# Design review: a nanobody against an Azospirillaceae hemin receptor

Target, the hemin receptor from Azospirillaceae (possibly a single domain): MMSPKNIEMVTVSFGRLALSKAKVADDFYNRLFEIDPSLRKLFKSDMKAQGEKLMMTMSIAVSNLKNPNAIRNTVVNLGKRHVTYGVTKKDYQTVAQALLFAIEKNLGDAFTPEIKTAWVEMYTVVAGMMQEAA

Starting nanobody, numbered sequentially along the chain: QVQLVESGGGVVQPGRSLRLSCAASGFTFSIYNMGWYRQAPGKQRELVASIYSILDYTNYADSVKGRFTISRDNSKNTMYLQMNSLKPEDTAVYYCAKTRSGYSLSDDYWGQGTQVTVSS

Predicted starting complex, target first:
């Protein structure tokens, strides 16, 4: 489980990211496809809608960090869908890299090493649940 | 079943080095965060270092930064702790842990521990 300090750091920094949801989503997907262009096939044509879904999913995950079991069924089902779409273990690494890039870009000077560690921890909890279910 | 087996502990003089190993089995090693914890007599068990399943990201307790290095080899299901410039304060039983988050003690699997003693 995440420490209360790390949960707070993710929650507060996400509040800042949520003020610019469209930009955060754009930065994430642009970086994701820069790292691995083949991942475009996993996403449908409407990238604005995909960005809104990404930010909604992040909001739900962040809101449940104190009790991640409350969203376990949702996270497990998402993981199973990823296997159906051909998502690999390497893809989870690429997503993490793009996500941290987008967060850093949009937090600027507020992206401290402590904030980075908290986001890495949050991502590994969620990604671990998905991969265990697969 | 999950097994974590620590090795590499011993008695050494201050300023010397030791390398701890943790052999893991019974789970998909590469998707879990791993960590080294230590417990000195009469003290609570404390986190020494974490290595995350994503990007090999690492985190260290302030007391060991610059002296200890955590690493993992997913092909061998093994985690390591290189401990340099050892001090008497580093004397403890060191535990390998499998964690979902890299810090939690309540839902973790633990090894039996390996003793590290730093004394003249």
């Amino acid at each position: 489980m995440m420490s209360p300090k790390n949960i707070e750091m993710v929650t507060v920094s996400f509040g800042r990211l949520a003020l610019s949801k469209a930009k955060v989503a754009d930065d994430f997907y642009n970086r994701l496809f820069e790292i691995d262009p083949s991942l475009r096939k996993l996403f449908k044509s409407d990238m604005k809608a995909q960005g809104e879904k990404l930010m909604m999913t992040m909001s739900i995950a962040v809101s449940n960090l104190k009790n991640p079991n409350a969203i376990r069924n949702t996270v497990v089902n998402l993981g199973k869908r990823h296997v159906t779409y051909g998502v690999t273990k390497k893809d989870y690494q690429t997503v993490a890299q793009a996500l941290l890039f987008a967060i850093e870009k949009n937090l600027g000077d507020a992206f401290t090493p402590e904030i980075k560690t908290a986001w890495v921890e949050m991502y590994t909890v969620v990604a671990g649940m998905m991969q265990e279910a697969a | 079943q999950v097994q974590l087996v620590e090795s590499g502990g011993g008695v050494v003089q201050p300023g010397r080095s030791l390398r701890l190993s943790c052999a893991a089995s019974g789970f998909t090693f590469s998707i879990y965060n791993m960590g080294w914890y230590r417990q000195a007599p009469g003290k609570q068990r404390e986190l020494v270092a974490s290595i995350y399943s994503i990007l090999d990201y690492t985190n260290y307790a302030d007391s060991v930064k610059g002296r200890f290095t955590i690493s993992r080899d997913n092909s061998k299901n093994t985690m390591y702790l290189q401990m340099n410039s050892l001090k008497p304060e580093d004397t403890a039983v060191y535990y390998c842990a499998k964690t979902r988050s890299g810090y939690s003690l309540s839902d973790d699997y633990w090894g039996q521990g390996t003793q590290v003693t730093v004394s003249s």

All structures and outcomes described here were predicted by computation, and none was measured.

## Trial 1: Phe29Ser/Ser30Gly

Phe29Ser/Ser30Gly improved predicted binding over the starting design, and the variant became the reference. In the binder's CDR1, position 29 made no lasting target contact before or after. Ser30 had hydrogen-bonded to target Lys89, whereas Gly30 only grazed target Tyr92 and Gln131.

The neighbouring Ile31 gained packing against target Tyr92, Thr124 and Ala127 and left Glu132, while binder Tyr32 and Asn33 lost their hydrogen bonds to the target. The smaller residues may have let the loop settle into better packing, though neither swap was tested alone.

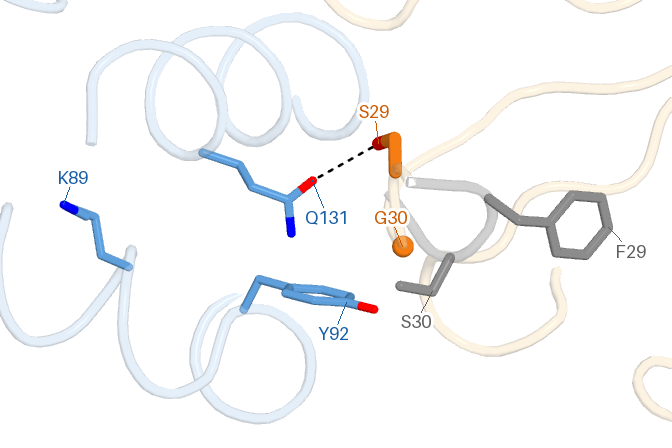
Ser30Gly and Phe29Ser are shown with target Lys89, Tyr92 and Gln131, with old side chains in gray, new ones in orange and target residues in blue. In every panel, a dashed line is a polar contact in that particular model; the text goes by what most predictions agree on, which may be fewer bonds.

## Trial 2: Ser29Gly/Tyr52Lys

Ser29Gly/Tyr52Lys was expected to lower affinity sharply, and the reference stayed. Binder Ser29 had made no steady contact, but Tyr52 in CDR2 had rested on target Val120, Glu121 and Thr124. The variant could not be placed reliably on the target. Losing the broad aromatic ring was the likelier cause, despite lysine's potential to pair with Glu121.

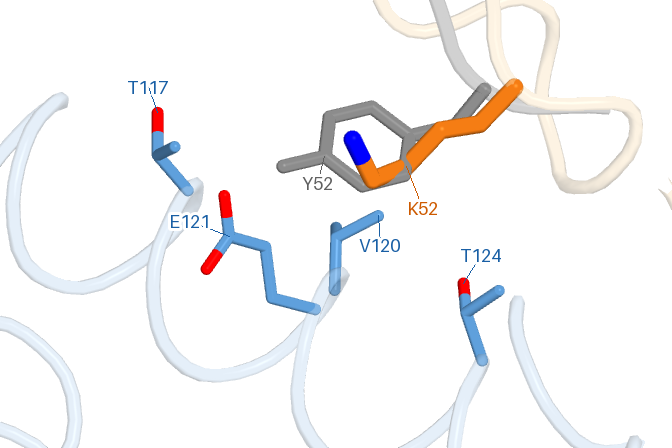
Tyr52Lys is shown with target Thr117, Val120, Glu121 and Thr124.

## Trial 3: Ile31Phe/Leu105Gly

Carrying Ile31Phe/Leu105Gly, the modelled complex appeared about as stable as the reference, which was retained. Binder Phe31 kept the isoleucine's packing on target Tyr92, Ala127, Gly128 and Gln131, but not on Thr124. In CDR3, Gly105 brushed target Met1, where Leu105 had had no regular partner. The patch under position 31 seemed to accept either hydrophobic shape.

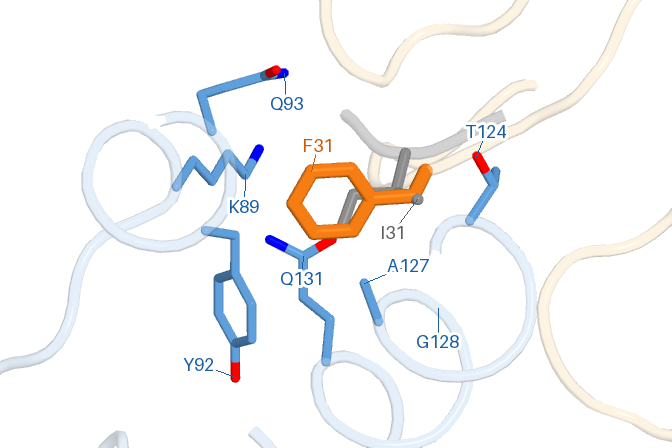
Ile31Phe is shown among target residues including Tyr92, Thr124, Ala127, Gly128 and Gln131.

## Trial 4: Tyr52Ala/Ile54Asp/Ser101Asn/Tyr103Phe

Modelling suggested that Tyr52Ala/Ile54Asp/Ser101Asn/Tyr103Phe greatly loosened binding, and the swaps were dropped. Binder Ile54 had packed on target Tyr92, Val120, Tyr123 and Thr124, alongside the binder's Tyr52 ring. In CDR3, Ser101 had hydrogen-bonded to target Glu132, and Tyr103 had covered a hydrophobic target patch including Val125 and Met129. No dependable pose emerged. Removing the ring while putting a charge at position 54 plausibly disrupted CDR2 packing, though the CDR3 swaps may have contributed.

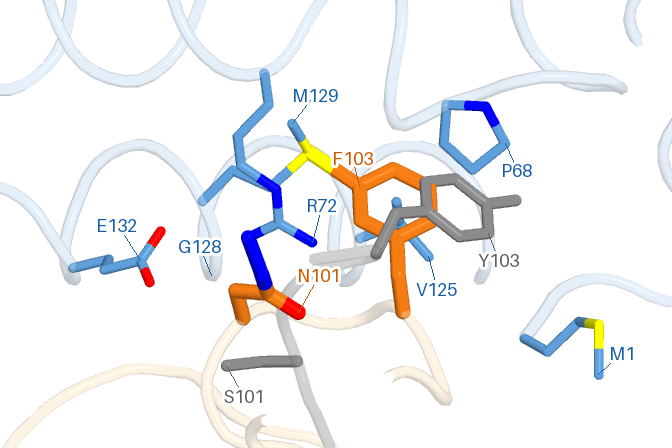
Tyr103Phe and Ser101Asn are shown with target residues including Met1, Pro68, Val125, Met129 and Glu132.

## Trial 5: Ser29Thr/Ile31Val/Leu55Val/Tyr57Phe

Between the reference and Ser29Thr/Ile31Val/Leu55Val/Tyr57Phe, the better predicted binder was by far the reference. In CDR2, Leu55 had packed on target Ala96 and Gln97, while Tyr57 had lain against target Lys116, Thr117 and Val120 and hydrogen-bonded to Thr117. The variant's placement was uncertain. Each swap was chemically mild, but shortening the side chains at 31 and 55 and removing the tyrosine hydroxyl may have added up.

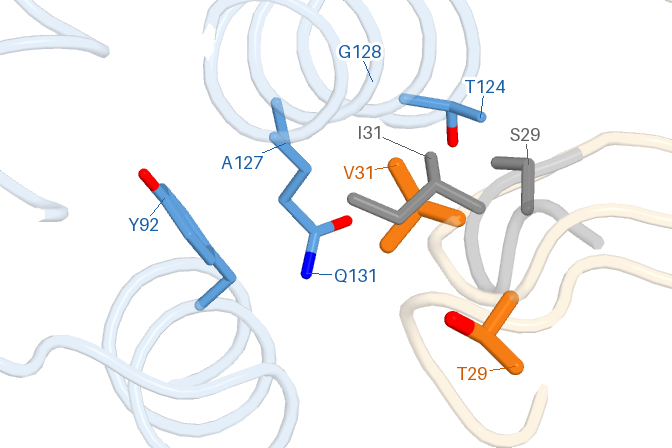
Ile31Val and Ser29Thr are shown with target Tyr92, Thr124, Ala127, Gly128 and Gln131.

## Trial 6: Ile31Phe/Asn33Met/Ser53Asp/Leu105Gly

The predicted effect of Ile31Phe/Asn33Met/Ser53Asp/Leu105Gly on binding was favorable, and this variant became the reference. Binder Phe31 reached target Lys89 and kept Tyr92, Ala127 and Gln131. Met33 lost the asparagine's faint contacts, Asp53 kept the serine's backbone hydrogen bond to target Gln93, and Gly105 had no steady partner. The backbone of binder Gly30 gained a bond to target Lys89, while binder Ser101 lost its bond to target Glu132.

Since Ile31Phe/Leu105Gly had been neutral in trial 3, the gain appeared to need Asn33Met, Ser53Asp or both. Their direct contacts did not explain it.

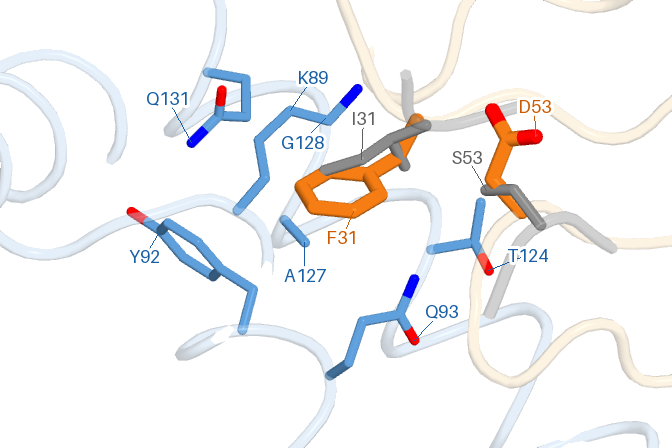
Ile31Phe and Ser53Asp are shown with target residues including Lys89, Tyr92, Gln93, Ala127 and Gln131.

## Trial 7: Leu55Val/Gly102Ala

Leu55Val/Gly102Ala greatly reduced predicted binding and was not kept. Binder Val55 packed on target Ala96, Leu100 and Val120, giving up the leucine's contact with Gln97 and its backbone hydrogen bond to Gln93. In CDR3, Ala102 lost the glycine's backbone bond to target Arg72. Binder Tyr52 and Ile54 also lost packing on target Thr124. These losses apparently outweighed the gains, which included a salt bridge from binder Asp53 to target Lys89.

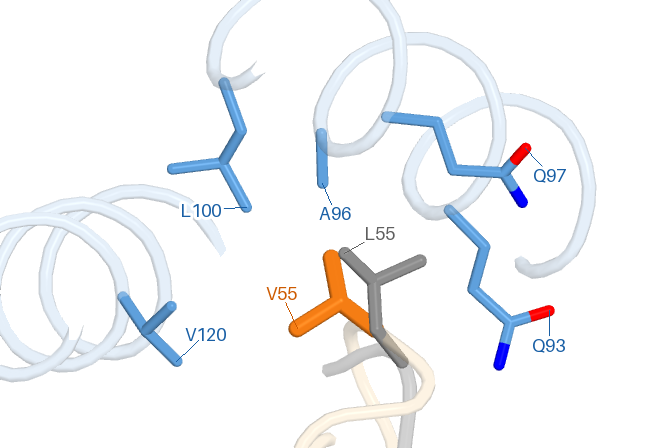
Leu55Val is shown with target Gln93, Ala96, Gln97, Leu100 and Val120.

## Trial 8: Asp53Tyr/Tyr57Asp

Asp53Tyr/Tyr57Asp was expected to lower affinity substantially, so the reference stood. Binder Tyr53 kept the backbone bond to target Gln93. Asp57 retained the hydrogen bond to target Thr117 and the packing on Val120, and formed a salt bridge with Lys116. The contacts did not readily explain so large a drop. An exposed ion pair may have been a poor substitute for ring packing, or the charge at 53 may have mattered.

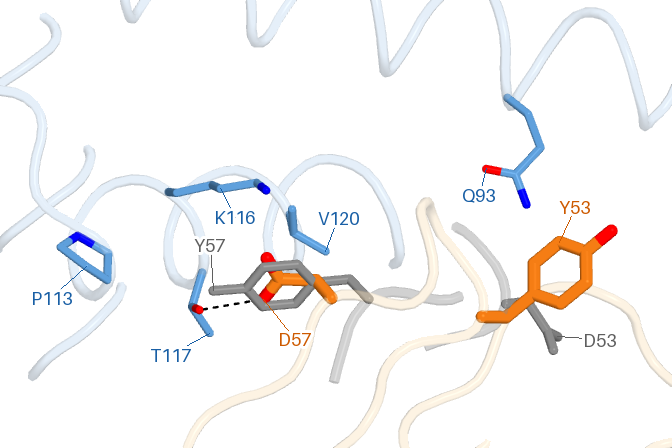
Tyr57Asp and Asp53Tyr are shown with target Gln93, Pro113, Lys116, Thr117 and Val120.

## Trial 9: Tyr32Val/Leu55Ile

With Tyr32Val/Leu55Ile, the computed complex appeared much less stable than the reference, and the pair was dropped. Binder Val32 lost the tyrosine's light touch on target Thr124. Ile55 behaved like the earlier valine, packing on target Ala96, Leu100 and Val120 and losing Gln97 and the backbone bond to Gln93. Both replacements branch next to the backbone, which suggested that this site needed leucine's shape as well as its hydrophobicity.

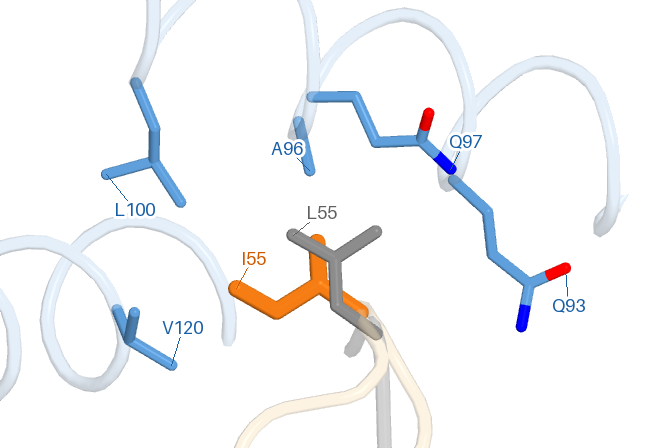
Leu55Ile is shown with target Gln93, Ala96, Gln97, Leu100 and Val120.

## Trial 10: Tyr52Arg/Ile54Gln/Gly102Ser/Tyr103Asn

The model indicated that Tyr52Arg/Ile54Gln/Gly102Ser/Tyr103Asn loosened binding severely, leaving the reference in place. Binder Tyr52 and Ile54 had shared the target's helical surface around Val120 and Thr124. Binder Gly102 had bonded to target Arg72, and Tyr103 to target Glu132. No credible bound arrangement was found, perhaps because flexible polar side chains could not reproduce the CDR2 packing.

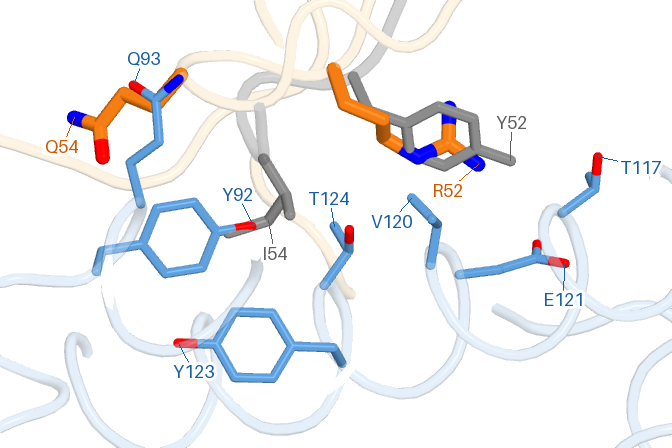
Tyr52Arg and Ile54Gln are shown with target residues including Val120, Glu121, Tyr123 and Thr124.

## Trial 11: Tyr32Ala/Thr99Ala/Ser106Asp/Asp107Pro

Of the reference and Tyr32Ala/Thr99Ala/Ser106Asp/Asp107Pro, the better predicted binder was the variant, which became the new reference. Binder Ala32 grazed target Thr124, as the tyrosine had. In CDR3, Asp106 picked up a faint contact with target Met1, while positions 99 and 107 remained without steady partners.

Elsewhere, binder Leu55 gained packing on target Gln93, Gly30 lost its bond to target Lys89, and Ile54 left target Val120. These small shifts offered no clear explanation, though proline may have helped hold CDR3 in a useful shape.

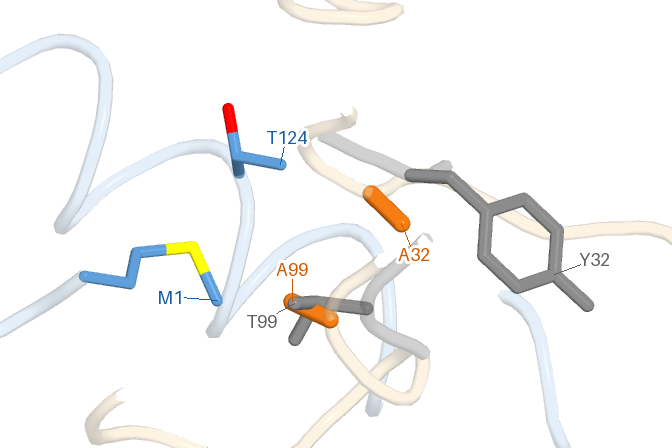
Tyr32Ala and Thr99Ala are shown with target Met1 and Thr124.

## Trial 12: Phe31Trp/Ile54Asn/Ser101Trp/Gly102Met

The computed effect of Phe31Trp/Ile54Asn/Ser101Trp/Gly102Met on binding was strongly unfavorable, and the reference was kept. Binder Phe31 had fitted against target Lys89, Tyr92, Ala127, Gly128 and Gln131, and Ile54 against target Tyr123 and Thr124. In CDR3, Ser101 had only skimmed the surface beside the Gly102 bond to target Arg72. The variant had no reliable pose, so crowding by the larger residues and loss of hydrophobic packing at 54 remained conjectures.

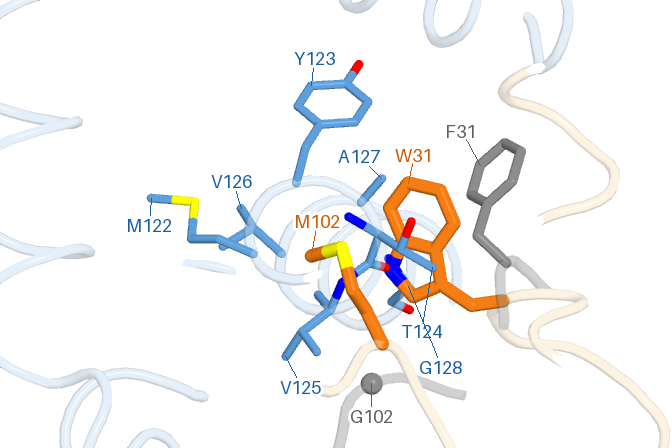
Phe31Trp and Gly102Met are shown laid onto the earlier design's pose, with target residues Met122 through Gly128.

## Trial 13: Phe31Pro/Tyr52Leu/Leu55Ile/Gly102Asn

Phe31Pro/Tyr52Leu/Leu55Ile/Gly102Asn cut predicted binding steeply and was set aside. The swaps removed the binder rings that had covered the target around Tyr92 and Val120, and replaced residues whose backbones had bonded to target Gln93 and Arg72. New contacts could not be assigned with confidence. Ile55 may have repeated its shift from trial 9, but any of the swaps could have contributed.

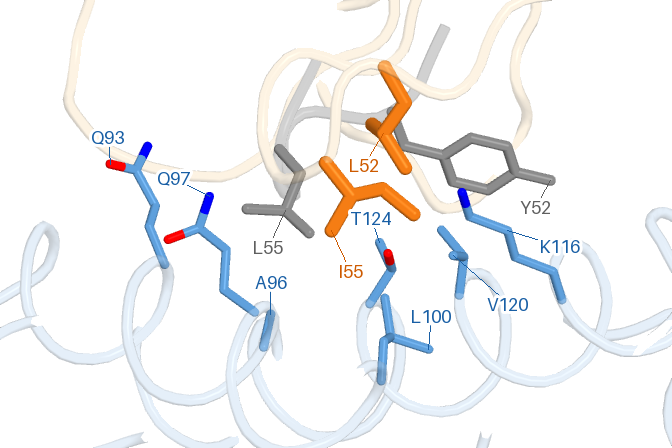
Leu55Ile and Tyr52Leu are shown with target residues including Gln93, Ala96, Gln97, Val120 and Thr124.

## Trial 14: Phe31Ala/Ala32Leu/Leu55Ile/Gly102Lys

Phe31Ala/Ala32Leu/Leu55Ile/Gly102Lys was expected to weaken affinity greatly, and nothing was carried forward. The binding geometry was unresolved. Alanine probably forfeited most of binder Phe31's packing, while leucine added bulk where Ala32 had only brushed target Thr124. Ile55 again introduced branching near the backbone, and Lys102 may have been repelled by target Arg72, the glycine's former partner.

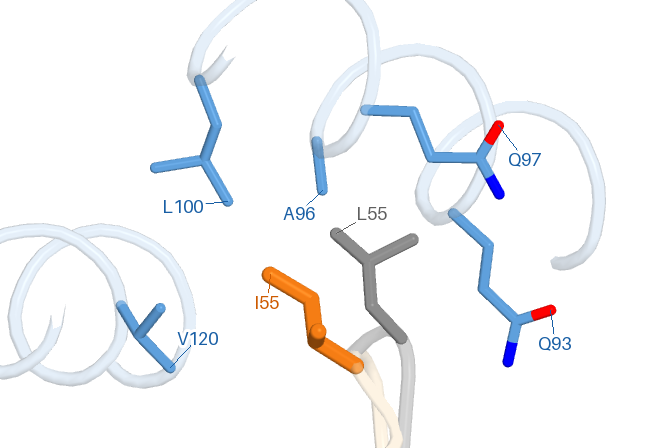
Leu55Ile is shown beside target Gln93, Ala96, Gln97, Leu100 and Val120.

## Trial 15: Phe31Pro/Leu55Ile/Tyr57Asp/Pro107Asn

Carrying Phe31Pro/Leu55Ile/Tyr57Asp/Pro107Asn, the predicted complex appeared far less stable, and the reference held. Binder Pro107 had made no consistent contact, but Phe31, Leu55 and Tyr57 had packed around target Tyr92, Ala96 and Thr117, respectively. The model could not position the variant with any certainty, plausibly because CDR1 and CDR2 lost their fit together.

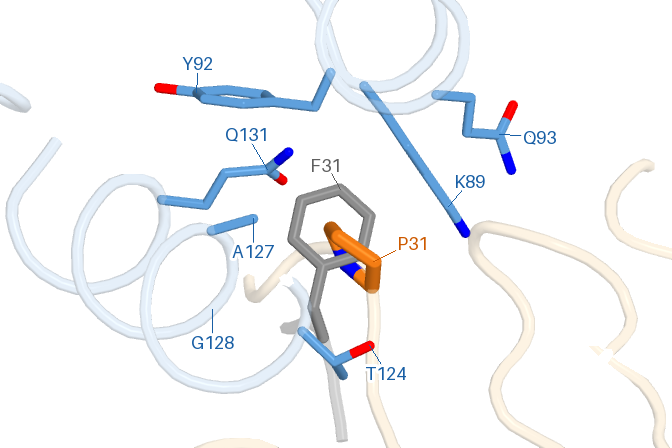
Phe31Pro is shown with target residues including Lys89, Tyr92, Ala127, Gly128 and Gln131.

## Trial 16: Asp53Pro/Gly102Tyr/Tyr103Gly/Ser104Gly

The modelled complex suggested that Asp53Pro/Gly102Tyr/Tyr103Gly/Ser104Gly made binding much looser, and the swaps were discarded. Binder Pro53 preserved the backbone bond to target Gln93. Tyr102 packed on target Met129, and Gly104 replaced the serine's light contacts with a backbone bond to target Met1. However, target Arg72 lost both its bond to binder Gly102 and its packing with binder Tyr103, and binder Phe31 and Leu55 each shed some packing. Releasing Arg72 may have cost more than the new contacts returned.

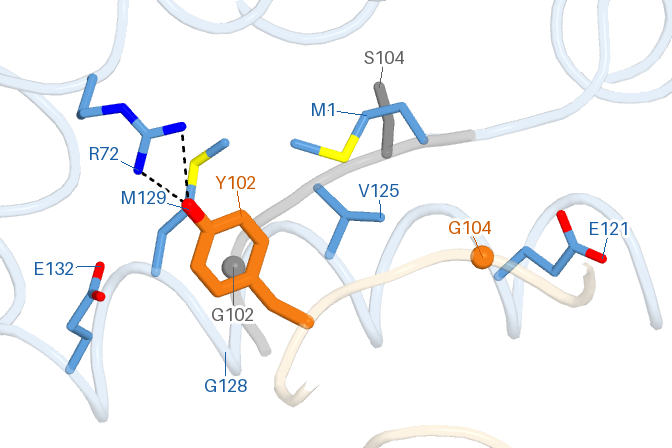
Gly102Tyr and Ser104Gly are shown with target residues including Met1, Arg72, Val125 and Met129.

## Trial 17: Tyr52Gly/Asp53Thr/Tyr103Arg/Gly105Asp

Between the reference and Tyr52Gly/Asp53Thr/Tyr103Arg/Gly105Asp, the reference remained much the better predicted binder. No trustworthy pose was obtained. Gly52 removed the binder ring that had covered target Val120, Glu121 and Thr124, and Arg103 put a like charge where tyrosine had packed on target Arg72. Either could have explained the drop, though the swaps at 53, by target Gln93, and at 105, by target Met1 and Met2, could not be excluded.

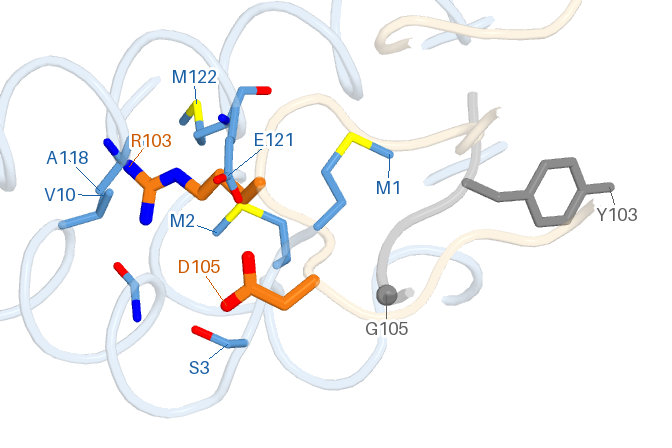
Tyr103Arg and Gly105Asp are shown laid onto the earlier design's pose, with target residues including Met1, Met2, Glu121 and Met122.

## The final design and what the target wants

The best design came from trial 11. It had a confidently modelled interface and was predicted to bind far better than the start. It carried Phe29Ser/Ser30Gly/Ile31Phe/Tyr32Ala/Asn33Met/Ser53Asp/Thr99Ala/Leu105Gly/Ser106Asp/Asp107Pro.

Final sequence: QVQLVESGGGVVQPGRSLRLSCAASGFTSGFAMMGWYRQAPGKQRELVASIYDILDYTNYADSVKGRFTISRDNSKNTMYLQMNSLKPEDTAVYYCAKARSGYSGDPDYWGQGTQVTVSS

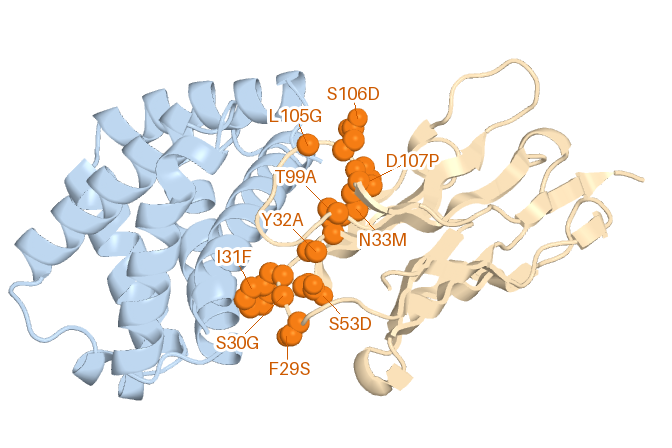
The whole final complex is shown with the target in pale blue, the binder in pale orange and the side chains that differ from the start as orange spheres.

The predictions favored an aromatic and hydrophobic CDR2 lying across the target's helices. That meant binder Tyr52 on target Val120, Glu121 and Thr124; Ile54 on target Tyr123 and Thr124; Leu55 on target Gln93, Ala96 and Gln97; and Tyr57 on target Lys116, Thr117 and Val120. The backbones of binder Asp53 and Leu55 added hydrogen bonds to target Gln93.

In CDR1, they favored isoleucine or phenylalanine at 31 against target Tyr92, Ala127 and Gln131, with small residues at 29 and 30. Binder Ser29 ended up hydrogen-bonded to target Lys89. In CDR3, they favored Gly102 and Tyr103 beside target Arg72, although the tyrosine's partners varied between models. Every gain left binder positions 52, 54, 55, 57, 102 and 103 intact and came with changes around them.

The predictions disfavored removing the ring at 52, polar residues at 54, valine or isoleucine at 55, aspartate at 57 and anything larger than glycine at 102. These swaps always came with others, so each warning was inferred from a recurring pattern. New salt bridges did not rescue predicted binding in variants that had disturbed this packing.